# Substitutions in a minibinder against an IclR family regulator

Target, an IclR family transcriptional regulator from Micrococcales: MPTQRDGTPVSVLARQLRILDTFDAGTVFLSLSEIAERSGLPMTTTHRLVAELVEERMLERLPDRSYQLGLRLWELAARTPRAMGLREIAAPMVQFVQGQVRQHTQLGVEGGYDVVYLDRASAPNAVVNATIVGGRISLGASAIGHVLLSDKPRAFLAKIVEAGIRRYTDKTPQTLDELVDVVDRVRELGYSVADGFIHPAARGMAAPIYGPDGRVLAGLGMVVPSGEPVNMRIVELLRSAARRVSQQMRAAYIDPDHPHALPGAKFRVLINSSKSSMEYFEGNEGG

Starting binder, 89 residues: MKEEIRKYLKILAKIAIILDVIAFENYKDPEDAIEFIKEVYKFLKRLVKEGMKDEELKEFLLEQLEFLMEDSIEFVKEIFKIMEEEEEE

Predicted complex (target, then binder):
Amino acid sequence: MPTQRDGTPVSVLARQLRILDTFDAGTVFLSLSEIAERSGLPMTTTHRLVAELVEERMLERLPDRSYQLGLRLWELAARTPRAMGLREIAAPMVQFVQGQVRQHTQLGVEGGYDVVYLDRASAPNAVVNATIVGGRISLGASAIGHVLLSDKPRAFLAKIVEAGIRRYTDKTPQTLDELVDVVDRVRELGYSVADGFIHPAARGMAAPIYGPDGRVLAGLGMVVPSGEPVNMRIVELLRSAARRVSQQMRAAYIDPDHPHALPGAKFRVLINSSKSSMEYFEGNEGG
Amino acid sequence: MKEEIRKYLKILAKIAIILDVIAFENYKDPEDAIEFIKEVYKFLKRLVKEGMKDEELKEFLLEQLEFLMEDSIEFVKEIFKIMEEEEEE
Repeated sequence: MPTQRDGTPVSVLARQLRILDTFDAGTVFLSLSEIAERSGLPMTTTHRLVAELVEERMLERLPDRSYQLGLRLWELAARTPRAMGLREIAAPMVQFVQGQVRQHTQLGVEGGYDVVYLDRASAPNAVVNATIVGGRISLGASAIGHVLLSDKPRAFLAKIVEAGIRRYTDKTPQTLDELVDVVDRVRELGYSVADGFIHPAARGMAAPIYGPDGRVLAGLGMVVPSGEPVNMRIVELLRSAARRVSQQMRAAYIDPDHPHALPGAKFRVLINSSKSSMEYFEGNEGG
Repeated sequence: MKEEIRKYLKILAKIAIILDVIAFENYKDPEDAIEFIKEVYKFLKRLVKEGMKDEELKEFLLEQLEFLMEDSIEFVKEIFKIMEEEEEE
């Protein structure tokens, strides 16, 4: 029985999401018993909920009686502008950056208190990328997460700490003061460096991708070996690539009725999307 | 008009970054890559000028194509500079 420890029942929706969460990149086909094992739900409950998900086309049952994620999930994902439009625009740049540096390159967005990875380009001889093993990485622990937190208020950072940041190493931020210090550094520099925060031999780095509203929409990140000084050429490549994606997200997804979408608004589309740049530009025009 | 503008902007966004990558990867000199970018955008502007009847939509798209071209040139110049330093002895 999937009941919370304090006796509050787990909702039907929450249990169905646990079933969907049993599927990942390495496990595309699962039997009913494997779903039950991975979800932690009783077999009779799993059978009933899986049948409901199949009826709703969120799962598909295969001829060998295994299951895979259903076509309806793809259809719903295709309707979300942030995830699908961003991935389509950013994917060539993710591949380009990986090709130039030959290290794992990633695209991530906020999903609750975690980073949700929308795209990844892997390198066969790259350093271990712990941000993919096990699936979920807290916003507080990863370089992409720190970029995503850079336009968030202190109260949100406090919620990240309260929810708990898994300690991967002795460097992983654990307190509010530690997380604020890391995020403030990102605000100052315009990129993040998370050296040994998840794996001692790995350095995460990320740059922000801004949406049409000037807010941080995503992080473009990479994982490189630790132990050498930060290579500023790689940093500049990452920031330039992220800026290029930001330009296209602004151009492609700005509301046409928005004041900045009118023909006279080209300066804001041409200006780097940082808050400082936007404030300066608006001040100069307004006098 | 709002939906039509958004459709064109999404199409241009999908191909713009691909064109940048093609320009960088297929030319050794930044000047040749930039010339490629300029010729592609010149062609796209001609298609808008000759193929669109709505004057407001035409004006908007021509302005956006100029912006997209300038951004492409800036990006390609920057990438050549970054990668040139890696090739020095």

The binder's first and third helices lay against a largely helical site. The target's Ile89, Pro92, Met93, Phe96 and Val245 offered a nonpolar surface, bordered by its charged Glu88, Arg233, Arg243 and Arg244, with a loop around Pro256 at one end.

All structures and binding effects here were computed, not measured. Each variant was built on the running best and compared with it.

## Glu78 to Gln

Binder Glu78 hydrogen-bonded to target Ser240 and formed a salt bridge with target Arg243. Substituting Gln made no real difference to predicted binding. The amide hydrogen-bonded to both partners, apparently compensating for the lost charge. The starting design remained the running best.

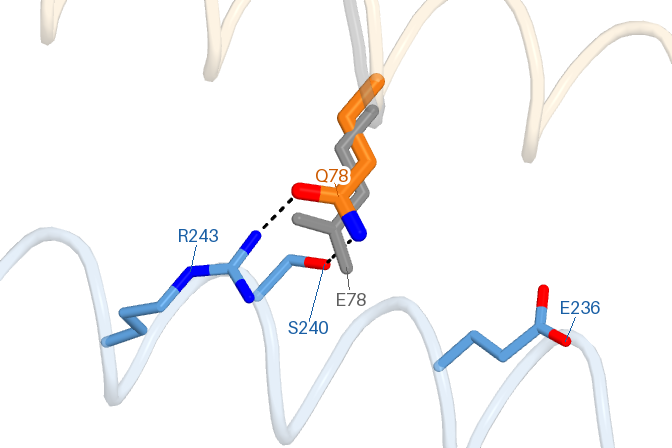
Glu78 to Gln beside target Ser240 and Arg243, with the old side chain gray, the new one orange and target residues blue. The close-ups each come from a single predicted structure, whose polar contacts are dashed; the text goes by what most predictions agree on, which may be fewer bonds.

## Phe75 to Tyr

Binder Phe75 rested against target Met93, Ser240 and Arg244. With Tyr, the predicted grip loosened, and the variant was dropped. It could not be placed reliably on the target; the added hydroxyl may have lacked room or a polar partner.

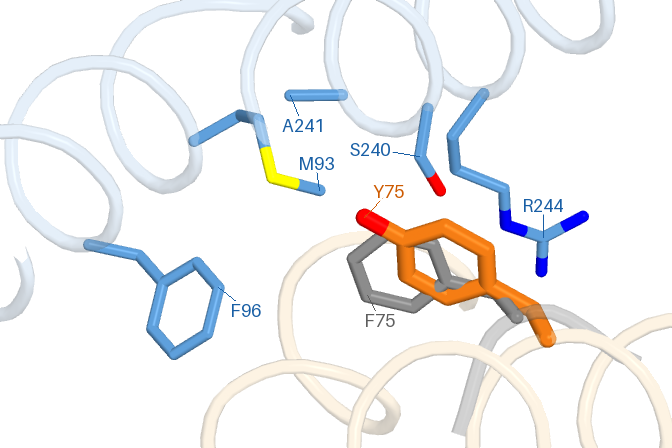
Phe75 to Tyr among target Met93, Ser240 and Arg244.

## Lys10 to Phe

Binder Lys10 lay against target Tyr253. The calculations for Phe indicated improved binding. The ring covered target Gly85, Glu88 and Ile89, probably offering more packing surface than the slender lysine. This became the running best.

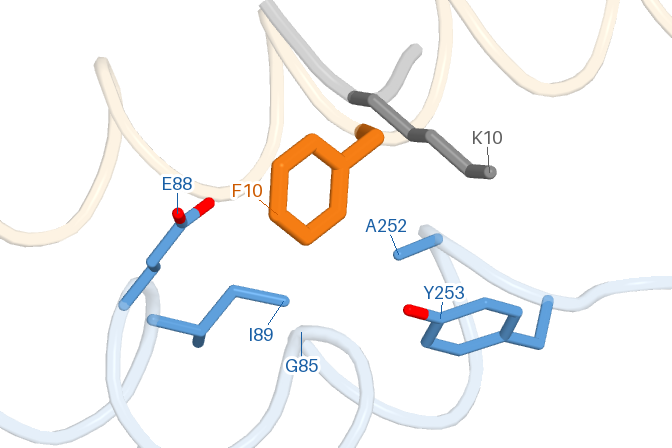
Lys10 to Phe near target Gly85, Glu88, Ile89 and Tyr253.

## Ala13 to Gly

Binder Ala13 nestled against target Ile89, Gln248 and Ala252. The Gly variant was predicted to bind about as well. It only grazed the first two, suggesting that the methyl group contributed little. Ala stayed.

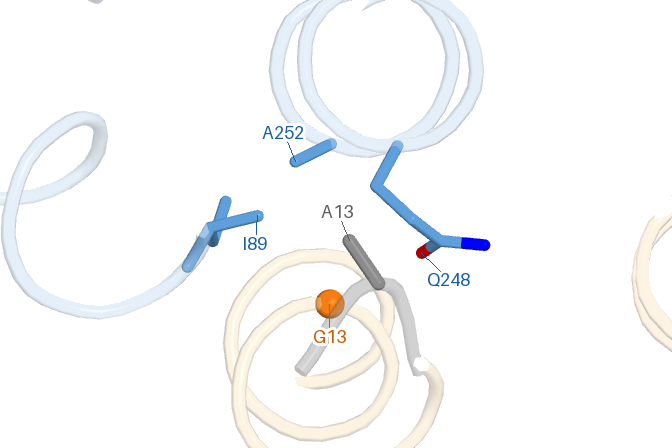
Ala13 to Gly facing target Ile89, Gln248 and Ala252.

## Met1 to Gly and Met83 to Leu

Binder Met1 had no lasting target contact, while Met83 brushed target Gln100 and Leu237. Together, the substitutions helped predicted binding. Gly1 stayed clear, Leu83 settled against target Gln100, and binder Phe60 gained contact with target Pro256 and Pro259. Better packing was a plausible cause, though neither substitution was tested alone. Both were kept.

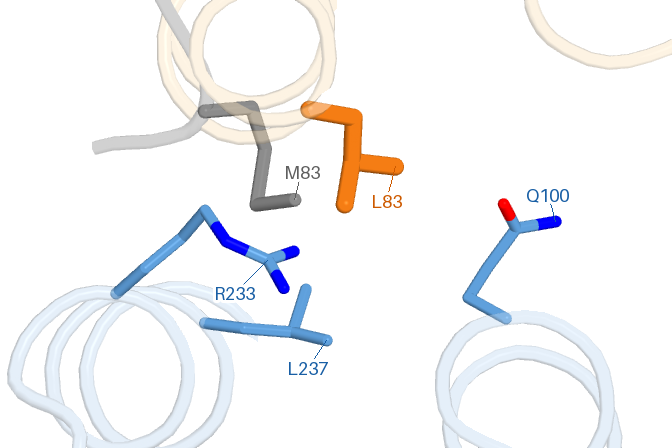
Met83 to Leu near target Gln100, Arg233 and Leu237.

## Val21 to Ile and Asp71 to Asn

Binder Val21 touched target Phe96, and Asp71 touched target Gln247. The modelled grip neither tightened nor loosened appreciably. Ile21 also reached target Pro92 and Asn71 kept its partner, but the binder shifted and its Phe60 left target Pro259, perhaps offsetting any gain. The pair was set aside.

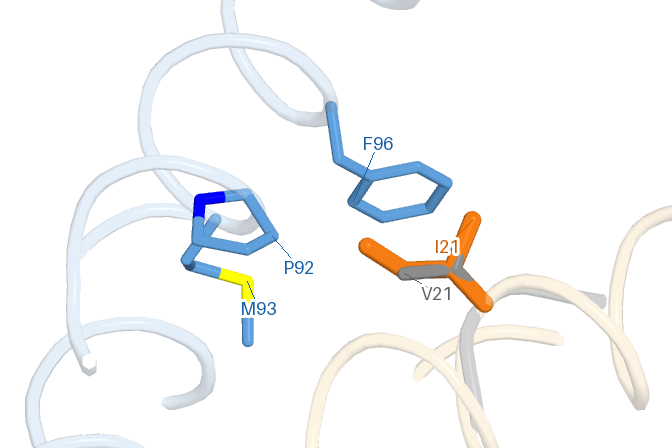
Val21 to Ile beside target Pro92, Met93 and Phe96.

## Ile5 to Leu, Ala13 to Val and Phe60 to Tyr

Binder Ile5 contacted target Pro256, Ala13 met target Ile89, Gln248 and Ala252, and Phe60 lay on target Pro256 and Pro259. Modelling showed severely impaired binding. The binder moved, bringing Leu5 and Tyr60 onto target Ile254, while Val13 added target Ala251 and binder Ile17 lost target Ile89. Valine may have crowded a close helix contact, but the effects could not be separated. None was kept.

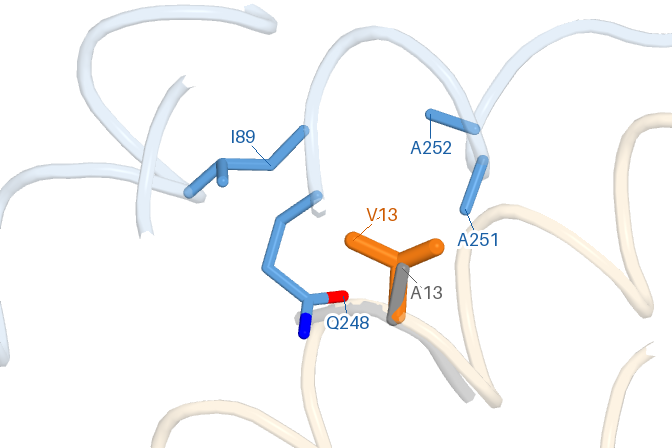
Ala13 to Val against target Ile89, Gln248, Ala251 and Ala252.

## Phe60 to Tyr, Leu68 to Gln and Asp71 to Asn

Binder Phe60 lay on the target's two loop prolines, Leu68 skimmed target Arg244, Gln248 and Ala251, and Asp71 touched target Gln247. This interface was predicted to bind better. Tyr60 moved to target Ala261, while Gln68 and Asn71 kept the same neighbours. Neutral polar groups may have suited this partly polar surface, though the contacts singled out no cause. All three were carried forward.

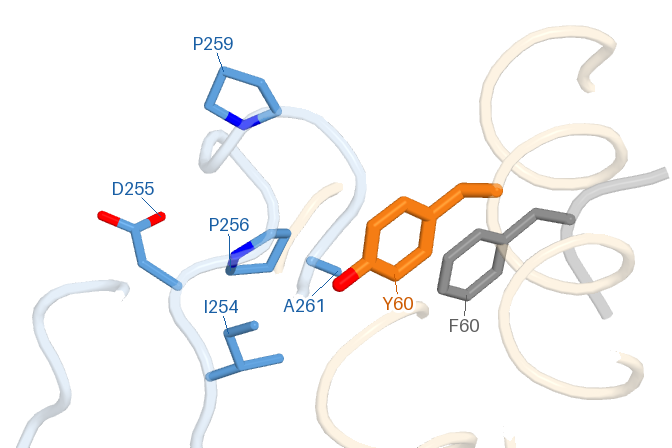
Phe60 to Tyr near target Pro256, Pro259 and Ala261.

## Ile18 to Met, Phe24 to Gln and Ile82 to Lys

Binder Ile18 touched target Pro92, Phe24 touched target Phe96, and Ile82 spanned target Arg233, Glu236 and Leu237. The combination badly hurt predicted binding and was discarded. Met18 and Gln24 retained their partners, but Lys82 held only target Glu236, and binder Ile17 lost target Ile89 and Val245. Reduced hydrophobic packing was a likely cause, not assignable to one substitution.

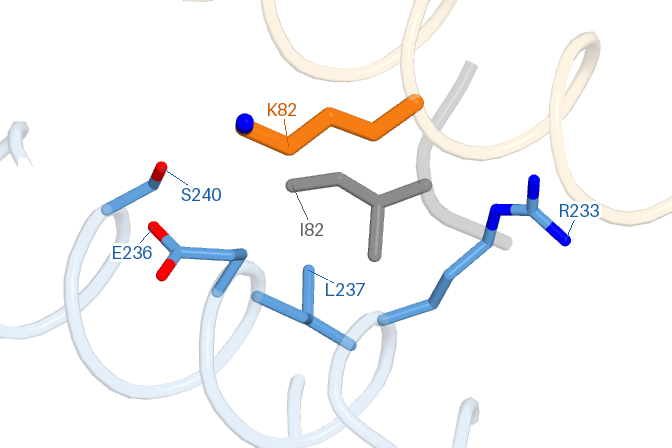
Ile82 to Lys near target Arg233, Glu236 and Leu237.

## Phe10 to Arg

Binder Phe10 now contacted target Gly85, Glu88, Ile89 and Tyr253. With Arg, the computed grip stayed much the same. Arginine lay against target Ala252 and Tyr253 and hydrogen-bonded to the former's backbone, while binder Arg6 gained a salt bridge to target Asp255. These contacts apparently made up for the ring's packing. Phe was retained.

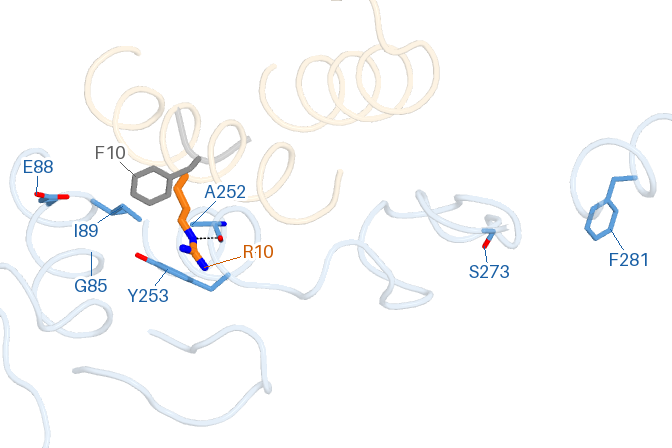
Phe10 to Arg near target Glu88, Ile89, Ala252 and Tyr253.

## Gln64 to Phe

Binder Gln64 hydrogen-bonded to the backbone of target Ala261. The prediction for Phe was improved binding. The ring met target Ala251 and Phe267, and binder Phe67 also gained contact with target Phe267. Burying nonpolar surface probably outweighed the lost hydrogen bond. This became the running best.

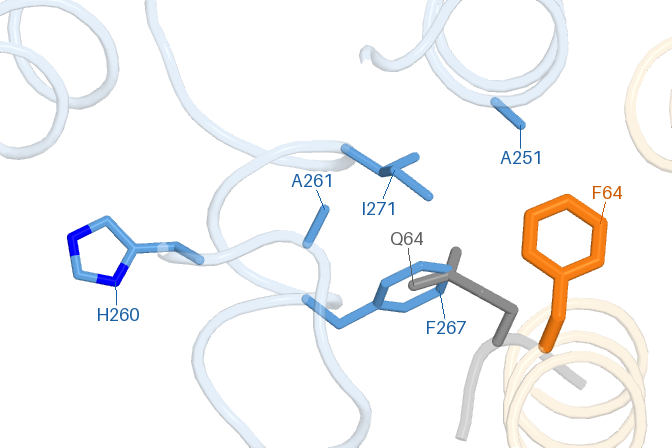
Gln64 to Phe near target Ala251, Ala261 and Phe267.

## Phe67 to Arg

Binder Phe67 leaned on target Phe267, Arg268 and Ile271. The Arg variant's interface was expected to bind about the same. Arginine found no stable partner, and binder Phe64 lost target Phe267, so that aromatic cluster seemed dispensable. The running best stood.

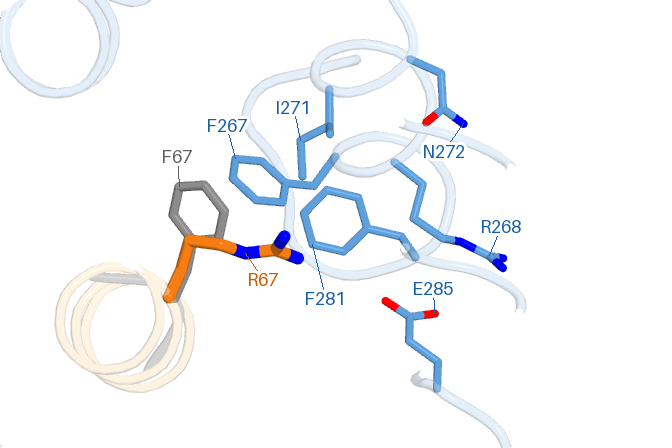
Phe67 to Arg near target Phe267, Arg268 and Ile271.

## Ile17 to Tyr, Ile18 to Val and Phe75 to Thr

Binder Ile17 sat among target Ile89, Pro92, Met93, Val245 and Gln248. Ile18 touched target Pro92, and Phe75 met target Met93, Ser240 and Arg244. These substitutions greatly harmed predicted binding, and no dependable binding arrangement emerged. Tyr17 may have overfilled its space while Thr75 left a gap, though neither was isolated. The variant was dropped.

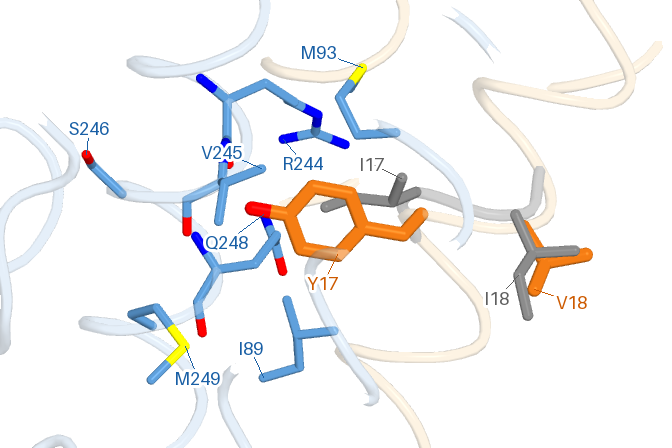
Ile17 to Tyr and Ile18 to Val, laid onto the earlier design's pose, near target Ile89, Met93, Val245 and Gln248.

## Asp20 to Ile and Gln68 to Glu

Binder Asp20 formed a salt bridge with target Arg244, and Gln68 by now hydrogen-bonded to target Gln248. The predicted grip loosened sharply. Ile20 merely rested against the arginine, while Glu68 took over the salt bridge and kept the hydrogen bond. Relocating the charge may have been costly, but the contacts did not explain so large a loss. Neither was kept.

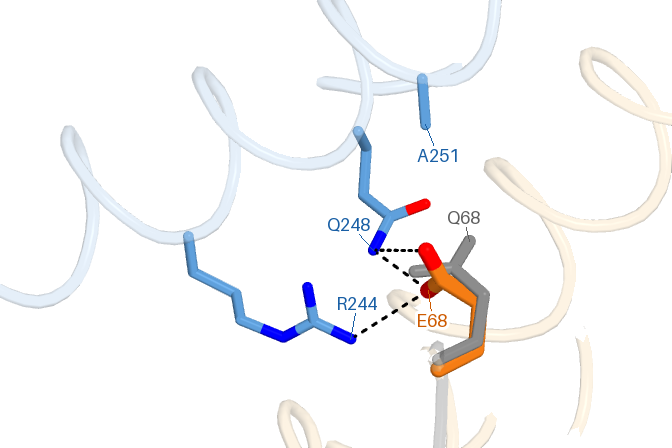
Gln68 to Glu beside target Arg244, Gln248 and Ala251.

## Ile17 to Lys, Glu70 to Arg and Glu89 to Arg

Binder Ile17 occupied the nonpolar patch, while Glu70 and Glu89 formed salt bridges with target Arg268 and Arg233, respectively. The calculations gave strongly impaired binding. The binder shifted, Lys17 made only glancing contacts, Arg70 had no steady partner, and Arg89 sat beside the like-charged target Arg233. Lost packing and charge repulsion probably combined, and the variant was discarded.

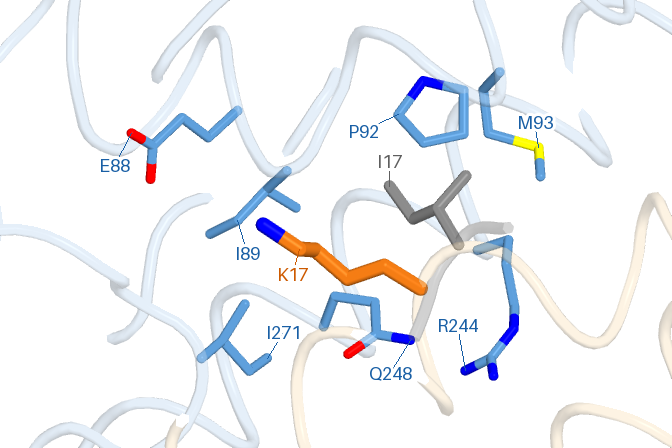
Ile17 to Lys near target Ile89, Pro92, Met93 and Gln248.

## Leu57 to Ile

Binder Leu57 made no persistent target contact. The Ile variant was predicted to bind far worse. Ile57 also stayed off the target, although binder Lys14 lost its salt bridge to target Glu88. The contacts offered little explanation; the beta-branched side chain may have disturbed the binder's own helix packing. Leu stayed.

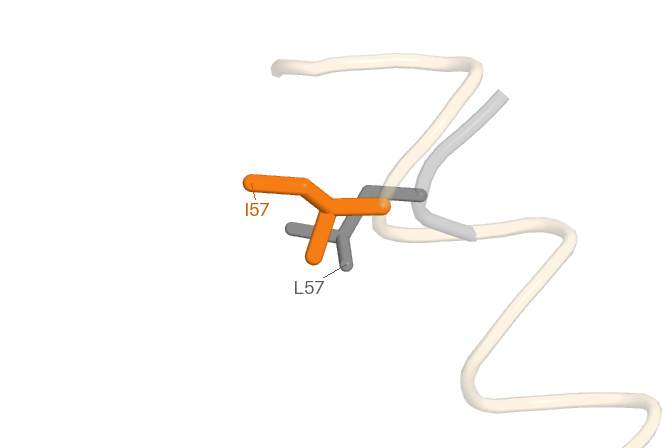
Leu57 to Ile, with no target residue close enough to be drawn.

## Val21 to Ile

Binder Val21 touched target Phe96. On its own, Ile left predicted binding essentially unchanged. It again reached target Pro92, but binder Leu9 and Ala13 lost target Ala252, possibly cancelling the benefit. Val was retained.

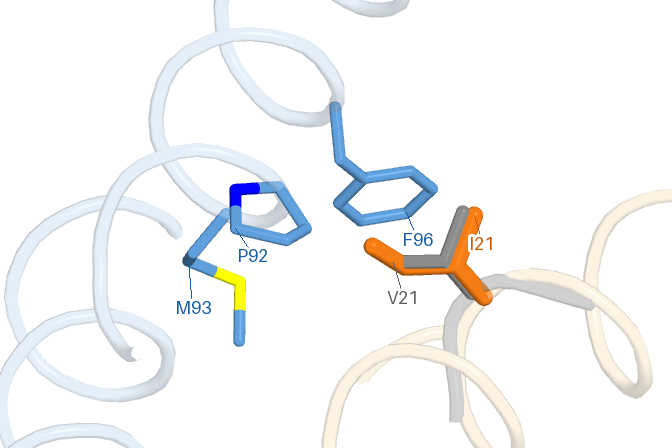
Val21 to Ile next to target Pro92, Met93 and Phe96.

## The final design

The overall best was the Gln64 to Phe variant, which also carried Gly1, Phe10, Tyr60, Gln68, Asn71 and Leu83. It was predicted to bind far better than the start, with a confidently modelled interface.

Final sequence: GKEEIRKYLFILAKIAIILDVIAFENYKDPEDAIEFIKEVYKFLKRLVKEGMKDEELKEYLLEFLEFQMENSIEFVKEIFKILEEEEEE

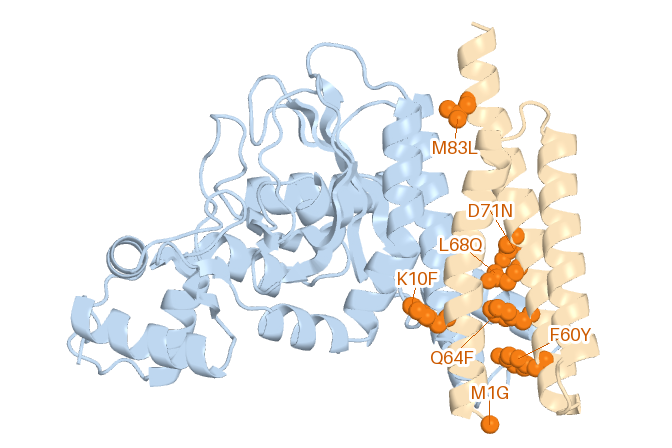
The final complex, with the target pale blue, the binder pale orange and side chains that differ from the start as orange spheres.

## What this target wants

The predictions favored a hydrophobic centre, with binder Ile17 and Phe75 over the target's Ile89, Met93 and Val245, and binder Val21, Phe24 and Ile79 around target Phe96. The clearest gains came from Phe at binder position 10, where Arg served about equally, and at 64, beside target Ala251. Binder position 13 accepted Ala or Gly, 21 accepted Val or Ile, 78 accepted Glu or Gln, and 67 did not need its ring.

Grouped substitutions gave weaker support for keeping binder Ile82 against target Leu237, and acids at binder positions 20, 70 and 89 opposite target Arg244, Arg268 and Arg233. They likewise argued for caution with Val at binder position 13, Tyr or Lys at 17, and positive charges facing those arginines. The single substitutions most clearly disfavored were binder Phe75 to Tyr and Leu57 to Ile, the latter showing that a conservative change away from the interface could still cost much predicted binding.